Scientist: One arginine on a helix of our target, octanoyltransferase from Nitrosococcus oceani, has two aspartates and a phenylalanine of our 63-residue minibinder gathered around it.

The target is: MDKRIPVGADTLRIRNLGLQDYDTVWQAMRDFTVRRDSATVDELWWVEHPPVFTLGLNGQECHLRDVGDIPVVRCDRGGQVTYHGPGQSIVYILVDLRRRALGVRQLVDALELSVVDLLQSYEIETERRANAPGVYVQGRKIASLGLRVRKGCCYHGLSLNVAMDLSPFYRIDPCGYSGMEVIDLKRLGMELPLADVQQNLSRYLVRRLGYSAPFYGEENRMIK

The starting binder is: VEAFLKSLLKDDPDDKVTEIKYDPERGIFHVYLVDPKGTFSFMLVPDPDADSEEYLFTVFIDN

Predicted structure:
Amino acid sequence: MDKRIPVGADTLRIRNLGLQDYDTVWQAMRDFTVRRDSATVDELWWVEHPPVFTLGLNGQECHLRDVGDIPVVRCDRGGQVTYHGPGQSIVYILVDLRRRALGVRQLVDALELSVVDLLQSYEIETERRANAPGVYVQGRKIASLGLRVRKGCCYHGLSLNVAMDLSPFYRIDPCGYSGMEVIDLKRLGMELPLADVQQNLSRYLVRRLGYSAPFYGEENRMIK
Amino acid sequence: VEAFLKSLLKDDPDDKVTEIKYDPERGIFHVYLVDPKGTFSFMLVPDPDADSEEYLFTVFIDN
Repeated sequence: MDKRIPVGADTLRIRNLGLQDYDTVWQAMRDFTVRRDSATVDELWWVEHPPVFTLGLNGQECHLRDVGDIPVVRCDRGGQVTYHGPGQSIVYILVDLRRRALGVRQLVDALELSVVDLLQSYEIETERRANAPGVYVQGRKIASLGLRVRKGCCYHGLSLNVAMDLSPFYRIDPCGYSGMEVIDLKRLGMELPLADVQQNLSRYLVRRLGYSAPFYGEENRMIK
Repeated sequence: VEAFLKSLLKDDPDDKVTEIKYDPERGIFHVYLVDPKGTFSFMLVPDPDADSEEYLFTVFIDN
């Protein structure tokens, strides 16, 4: 491992954090975004969360039908209500857009197209919808995104359904419609370890976001 | 708003703002872009801690 701390626009630290409490990581993202400066390296954080419903800026409690014992958190991302749980791979995108020379639409394109690239490498045909962000397979949503950009710096990110219990999605109404269907890679015949999916998607993200010097941070470090 | 959007969109010629709607109840600007491939939208919320015109708003992207 190179012991030098990379500095500059082309470096990206990738952290594999495993299963993490939602509130803990959310506050860590906010703290990172508040404290970062022009010398702070951009980061990707790979996590899973225990079951949780989250409501973003447009989330309404009337979109929660039957939450049962699953906690509900109103958070500060874009979007409406969604579900996170084990087997959903989440990457939080901690990127300074000005330093990257990226517009907000270019960022969203890069994130969605990285998932398209990954699924194409598994020979899975996908679709994107300009009026319904995310990545879809035969009309079913497999990846979602919700972002916040403050002072040019992004946080929150992208989820990809790998191999999860999908039933909690049917306890919510994420767009005010009944009838949004979801799917995961497992149901498409791809039973892959999350770590392999994360590694593969990281390569597409690095390429699409334009980093030339990705590196992995210390693993197993708990977010405080 | 216009100076902020210019910076946010990086003067990409495919990013043409077609509409800005203000929601006074929530204090949110909804911004719509269109290009040949579809519609893209996001929200702007004033940032009370803004220290320049480039950072007047927090941007939210819907899923």

Colleague: Every structure here is a model, and every binding effect is predicted from those models rather than measured. Each mutant builds on the best design so far, the incumbent.

Scientist: Binder Thr39 only grazes target Ala130 and Asn131. Would threonine 39 to proline be worth keeping?

Colleague: Yes, predicted binding improves, so it carries forward. Proline rests against both residues, and its ring may fit there more snugly, though contacts also shift around binder Asp11 and Asp12.

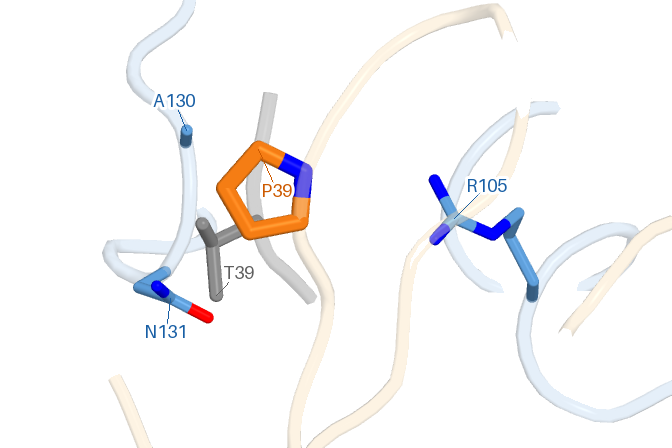
Threonine 39 to proline near target Arg105, Ala130 and Asn131, with the old side chain gray, the new orange and target residues blue. These views use one predicted model apiece and draw its polar contacts as dashes; only those that persist from model to model count as bonds in the text.

Scientist: Binder Phe60 lies against target Leu57, Arg77, Gly78 and Arg148, while binder Asn63 hydrogen-bonds to target Gln80's backbone. How would phenylalanine 60 to tyrosine with asparagine 63 to aspartate change engagement?

Colleague: Predicted engagement is about the same, and the incumbent stays. Tyrosine adds a hydrogen bond to Arg148, and aspartate trades Gln80 for a salt bridge with target Lys141. The cost of shedding water may offset these gains.

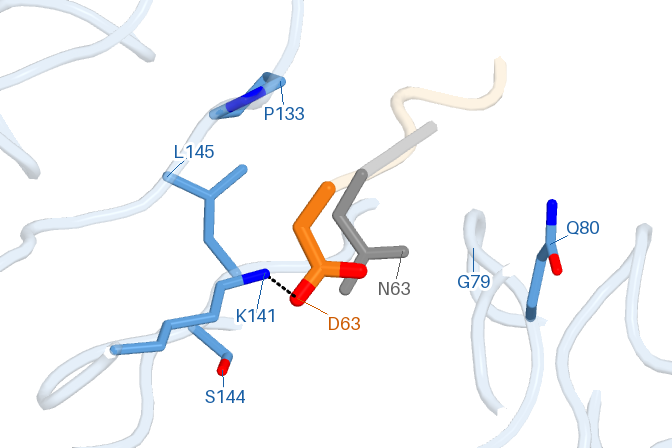
Asparagine 63 to aspartate near target Gln80, Pro133, Lys141 and Leu145.

Scientist: Binder Ser7 has no lasting contact, and Glu54 just brushes target Arg98. Is the binder improved by serine 7 to asparagine with glutamate 54 to aspartate?

Colleague: It appears not; the prediction hardly moves, so neither is kept. Asn7 finds no partner, and Asp54 forms a salt bridge with Arg98, perhaps too exposed to add much.

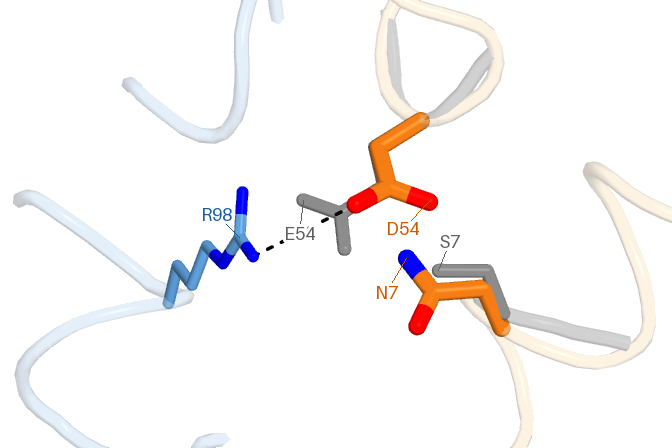
Glutamate 54 to aspartate and serine 7 to asparagine, with target Arg98.

Scientist: Binder Tyr55 leans on target Lys151. Would tyrosine 55 to asparagine compromise the hold?

Colleague: Unlikely; the predicted hold tightens, making this the incumbent. Asparagine keeps that contact and hydrogen-bonds to target Arg98, suggesting that a short amide suits this spot.

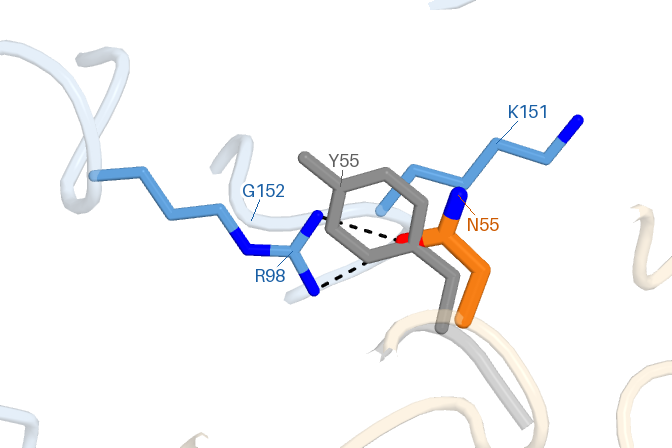
Tyrosine 55 to asparagine near target Arg98 and Lys151.

Scientist: Binder Gly38 hydrogen-bonds through its backbone to target Arg105. Would glycine 38 to glutamate be worth adopting?

Colleague: No, computed binding declines. That bond survives, but binder Asp11 and Asp12 lose contacts with target Ala101, Gly103 and Gln106. Glycine may allow a loop shape that seats the whole binder better.

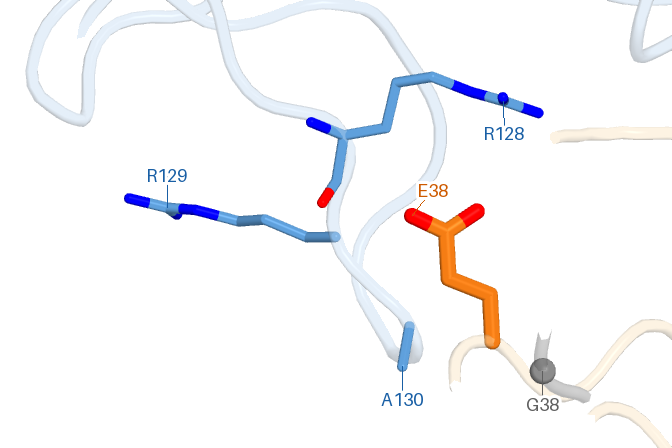
Glycine 38 to glutamate near target Arg128, Arg129 and Ala130, with the old binder laid onto the new pose.

Scientist: Binder Asn55 spans target Arg98 and Lys151. How would asparagine 55 to glutamine change engagement?

Colleague: It weakens the predicted engagement. Glutamine still touches Lys151 but loses the Arg98 hydrogen bond, as does the backbone of binder Glu54. The extra methylene probably misplaces the amide.

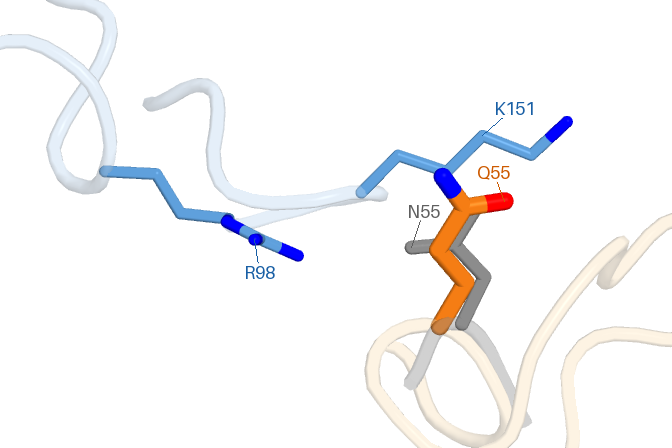
Asparagine 55 to glutamine near target Arg98 and Lys151.

Scientist: Binder Arg26 hydrogen-bonds to the target's Asn58 and Leu57 backbone. Does arginine 26 to histidine improve things, together with asparagine 55 to leucine at that Arg98 contact?

Colleague: It appears not; predicted binding is far worse. Histidine has no stable contact, and leucine touches Arg98 and Lys151 without hydrogen bonding. Losing polar anchors in two places probably hurts, though their shares can't be separated.

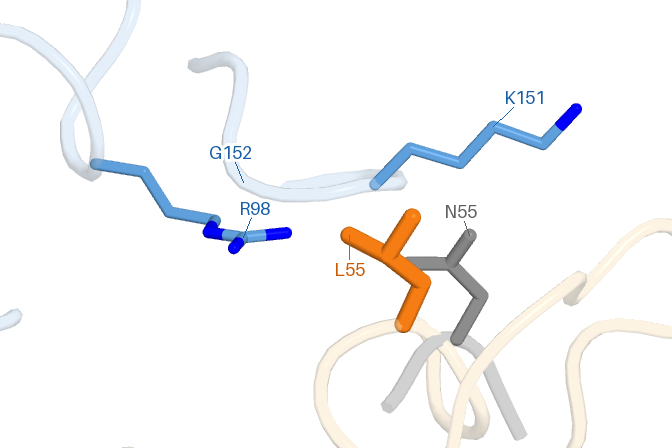
Asparagine 55 to leucine near target Arg98 and Lys151.

Scientist: Binder Asp11 touches target Ala101 and bonds through its backbone to Gln106; binder Asp62 hydrogen-bonds to the target's Asn58 and Gly79 backbone. Would aspartate 11 to tyrosine with aspartate 62 to glycine loosen the hold?

Colleague: Unlikely; the modelled hold tightens, and both carry forward. Tyrosine additionally reaches target Leu102. Glycine gives up its predecessor's bonds, while binder Asn63 gains contact with target Ala132 and Cys175. Either added packing or a freer tail could be responsible.

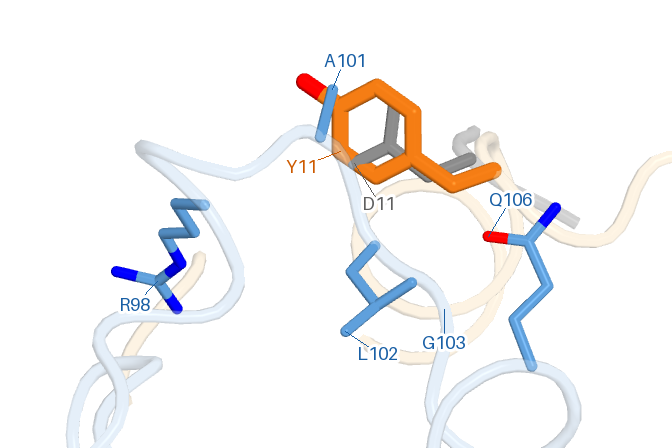
Aspartate 11 to tyrosine near target Ala101, Leu102 and Gln106.

Scientist: Binder Arg26 still holds target Leu57 and Asn58, and Pro39 sits on target Ala130. Would arginine 26 to phenylalanine with proline 39 to tryptophan be worth keeping?

Colleague: No, binding is predicted to decline. Phenylalanine loses the hydrogen bonds, and tryptophan only skims target Arg105, Ala130 and Asn131. Aromatic bulk seems a poor substitute, though either replacement could be at fault.

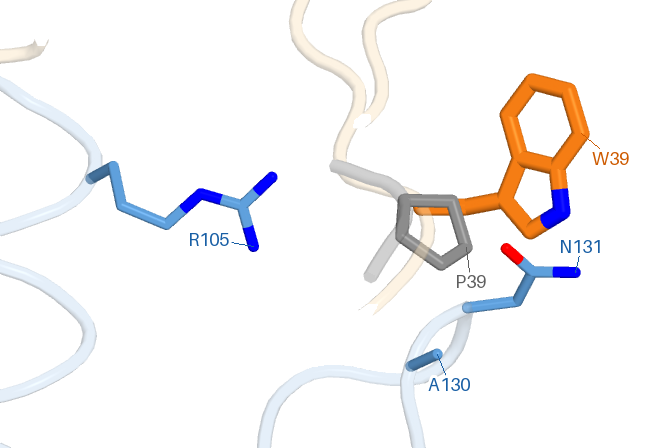
Proline 39 to tryptophan near target Arg105, Ala130 and Asn131.

Scientist: Binder Met43 contacts target Leu57 and Asn58, and binder Thr58 contacts target Arg148. How would methionine 43 to aspartate with threonine 58 to asparagine affect engagement?

Colleague: They strengthen predicted engagement, and both join the incumbent. Asp43 stays against Leu57 and hydrogen-bonds to target Asn58. The binder's own Asn58 hydrogen-bonds to Arg148 and reaches target Arg150. Together they probably match these polar partners better.

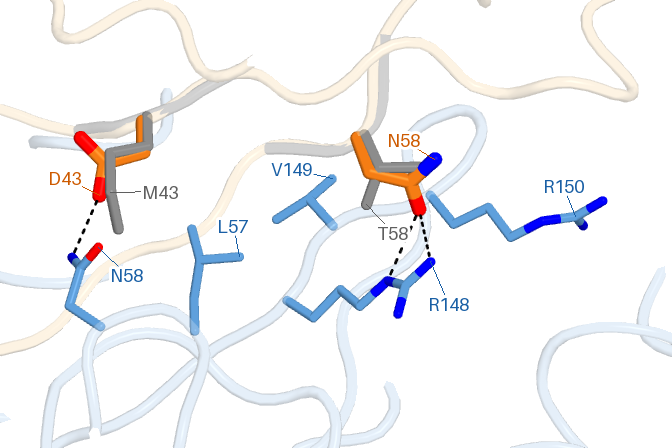
Methionine 43 to aspartate and threonine 58 to asparagine near target Leu57, Asn58, Arg148 and Arg150.

Scientist: Binder Ile61 nestles against target Val104 and Leu147, pairing backbones with the latter. Is isoleucine 61 to tyrosine an improvement?

Colleague: Apparently not; computed binding is similar, so isoleucine stays. Tyrosine preserves the pairing and exchanges Val104 for target Val108, Pro133 and Leu145. This hydrophobic patch seems to accept either shape.

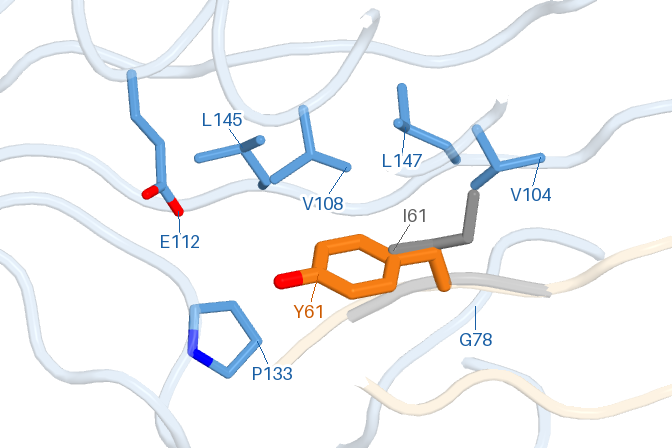
Isoleucine 61 to tyrosine near target Val104, Val108, Pro133, Leu145 and Leu147.

Scientist: Binder Leu33 scarcely reaches target Arg105. Would leucine 33 to arginine compromise the hold?

Colleague: Yes, the prediction says it likely would. The new positive charge sits close to Arg105, and binder Asp15 stops packing there. Repulsion is a plausible cause.

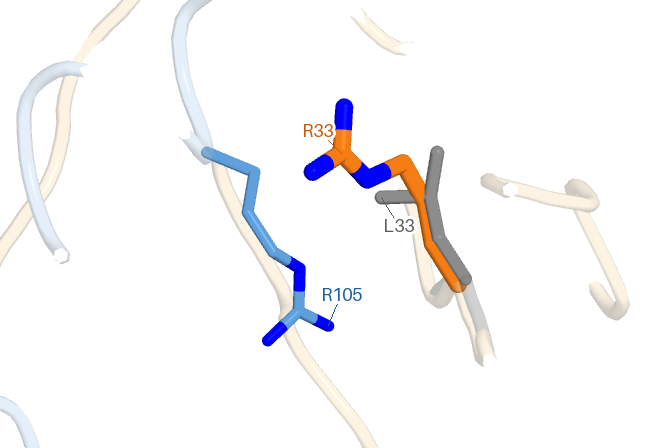
Leucine 33 to arginine near target Arg105.

Scientist: Binder Tyr11 contacts target Ala101, Leu102 and Gln106, and binder Glu54 now has a salt bridge to target Arg98. Would tyrosine 11 to asparagine with glutamate 54 to alanine be worth adopting?

Colleague: Not especially; predicted binding barely changes, and the incumbent stands. Asparagine keeps those contacts, while alanine retains only a backbone hydrogen bond to Arg98. Neither the ring nor the salt bridge looks essential.

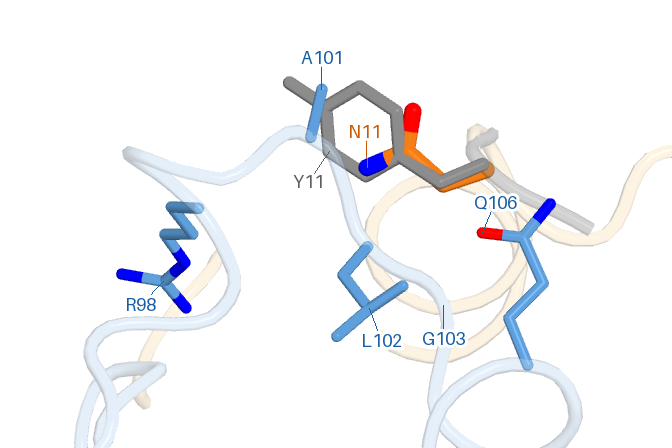
Tyrosine 11 to asparagine near target Ala101, Leu102 and Gln106.

Scientist: At that same Ala101 and Leu102 patch on the target, how would tyrosine 11 to glutamate change engagement?

Colleague: It weakens modelled engagement. Glutamate makes no lasting contact, and binder Asp12 loses its grip on target Gly103, Val104 and Arg105. A long, charged side chain may sit poorly on this nonpolar patch and unsettle the loop.

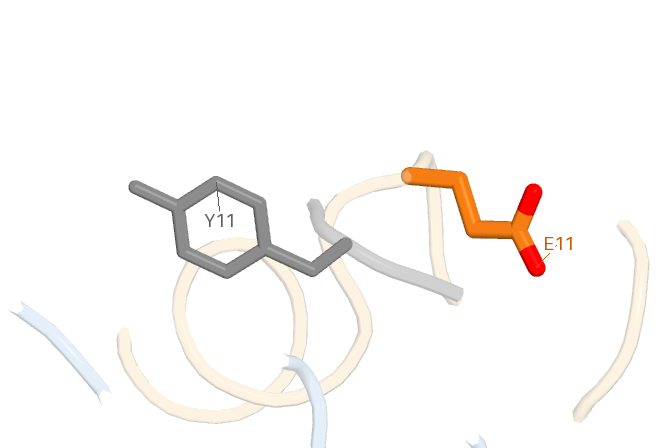
Tyrosine 11 to glutamate, with the old binder laid onto the new pose.

Scientist: Binder Asp15 forms a salt bridge with target Arg105. Is the binder improved by aspartate 15 to tryptophan?

Colleague: It appears not; the prediction is about level, so aspartate remains. Tryptophan lies against target Val104 and Arg105, perhaps compensating for the missing bridge and for Arg105 contacts lost by binder Asp35 and Gly38.

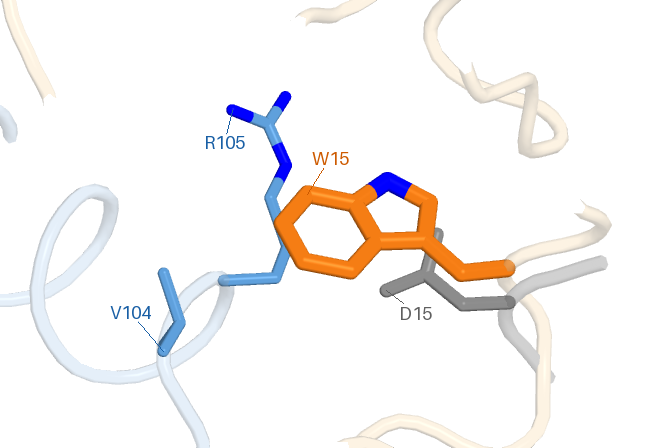
Aspartate 15 to tryptophan near target Val104 and Arg105.

Scientist: Binder Asn58 hydrogen-bonds to target Arg148 and touches Arg150. Would asparagine 58 to aspartate compromise the hold?

Colleague: Unlikely; the expected hold stays much the same, and asparagine is retained. Aspartate forms salt bridges with both arginines, but binder Asp49 loses its own to Arg150, so the gain may simply cancel out.

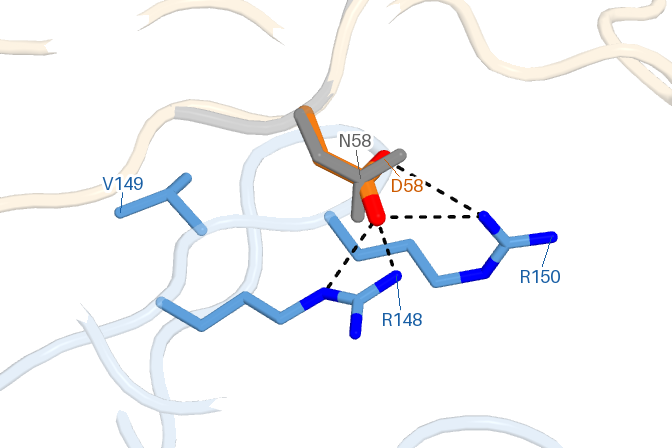
Asparagine 58 to aspartate near target Arg148, Val149 and Arg150.

Scientist: Which design ranks highest overall?

Colleague: The one carrying Tyr11, Pro39, Asp43, Asn55, Asn58 and Gly62. Its predicted binding is far better than the starting binder's, and its interface is modelled with confidence.

Its sequence is: VEAFLKSLLKYDPDDKVTEIKYDPERGIFHVYLVDPKGPFSFDLVPDPDADSEENLFNVFIGN

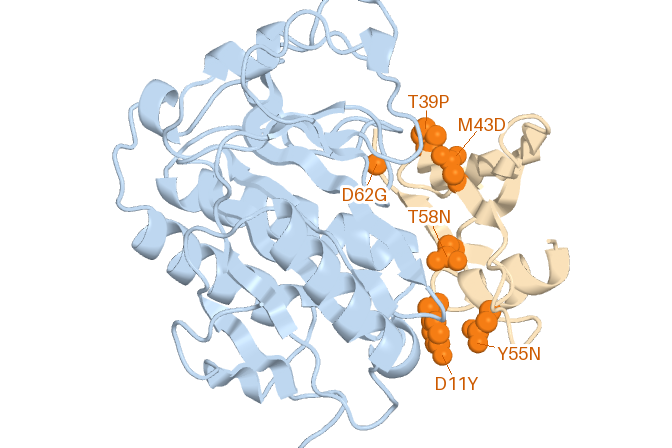
The final complex, with the target pale blue, the binder pale orange and side chains that differ from the start as orange spheres.

Scientist: So what does this target want from a binder?

Colleague: The predictions favor a paired strand with hydrophobic packing, surrounded by polar anchors. Binder Val59 and Ile61 pair backbones with target Val149 and Leu147. Binder Phe40, Phe42 and Ile61 cover target Val104, while Phe60 lies against target Leu57 and Arg148.

The site is rich in positive charge, which suits acids and short amides. Binder Asp15 and Asp35 meet target Arg105, Asp47 and Asp49 meet target Arg150, and Asn55 meets target Arg98. Binder position 58 takes asparagine or aspartate, alongside Asp43 facing target Asn58. The models also favor binder Gly38, Pro39 and a neutral residue at 11. Arg26 and Gly62 look worth keeping, though that evidence comes only from paired replacements.

The predictions argue against positive charge beside target Arg105, glutamate at binder 11 or 38, and larger side chains at 55. An added salt bridge is no guarantee of better predicted binding, so check what its neighbors give up.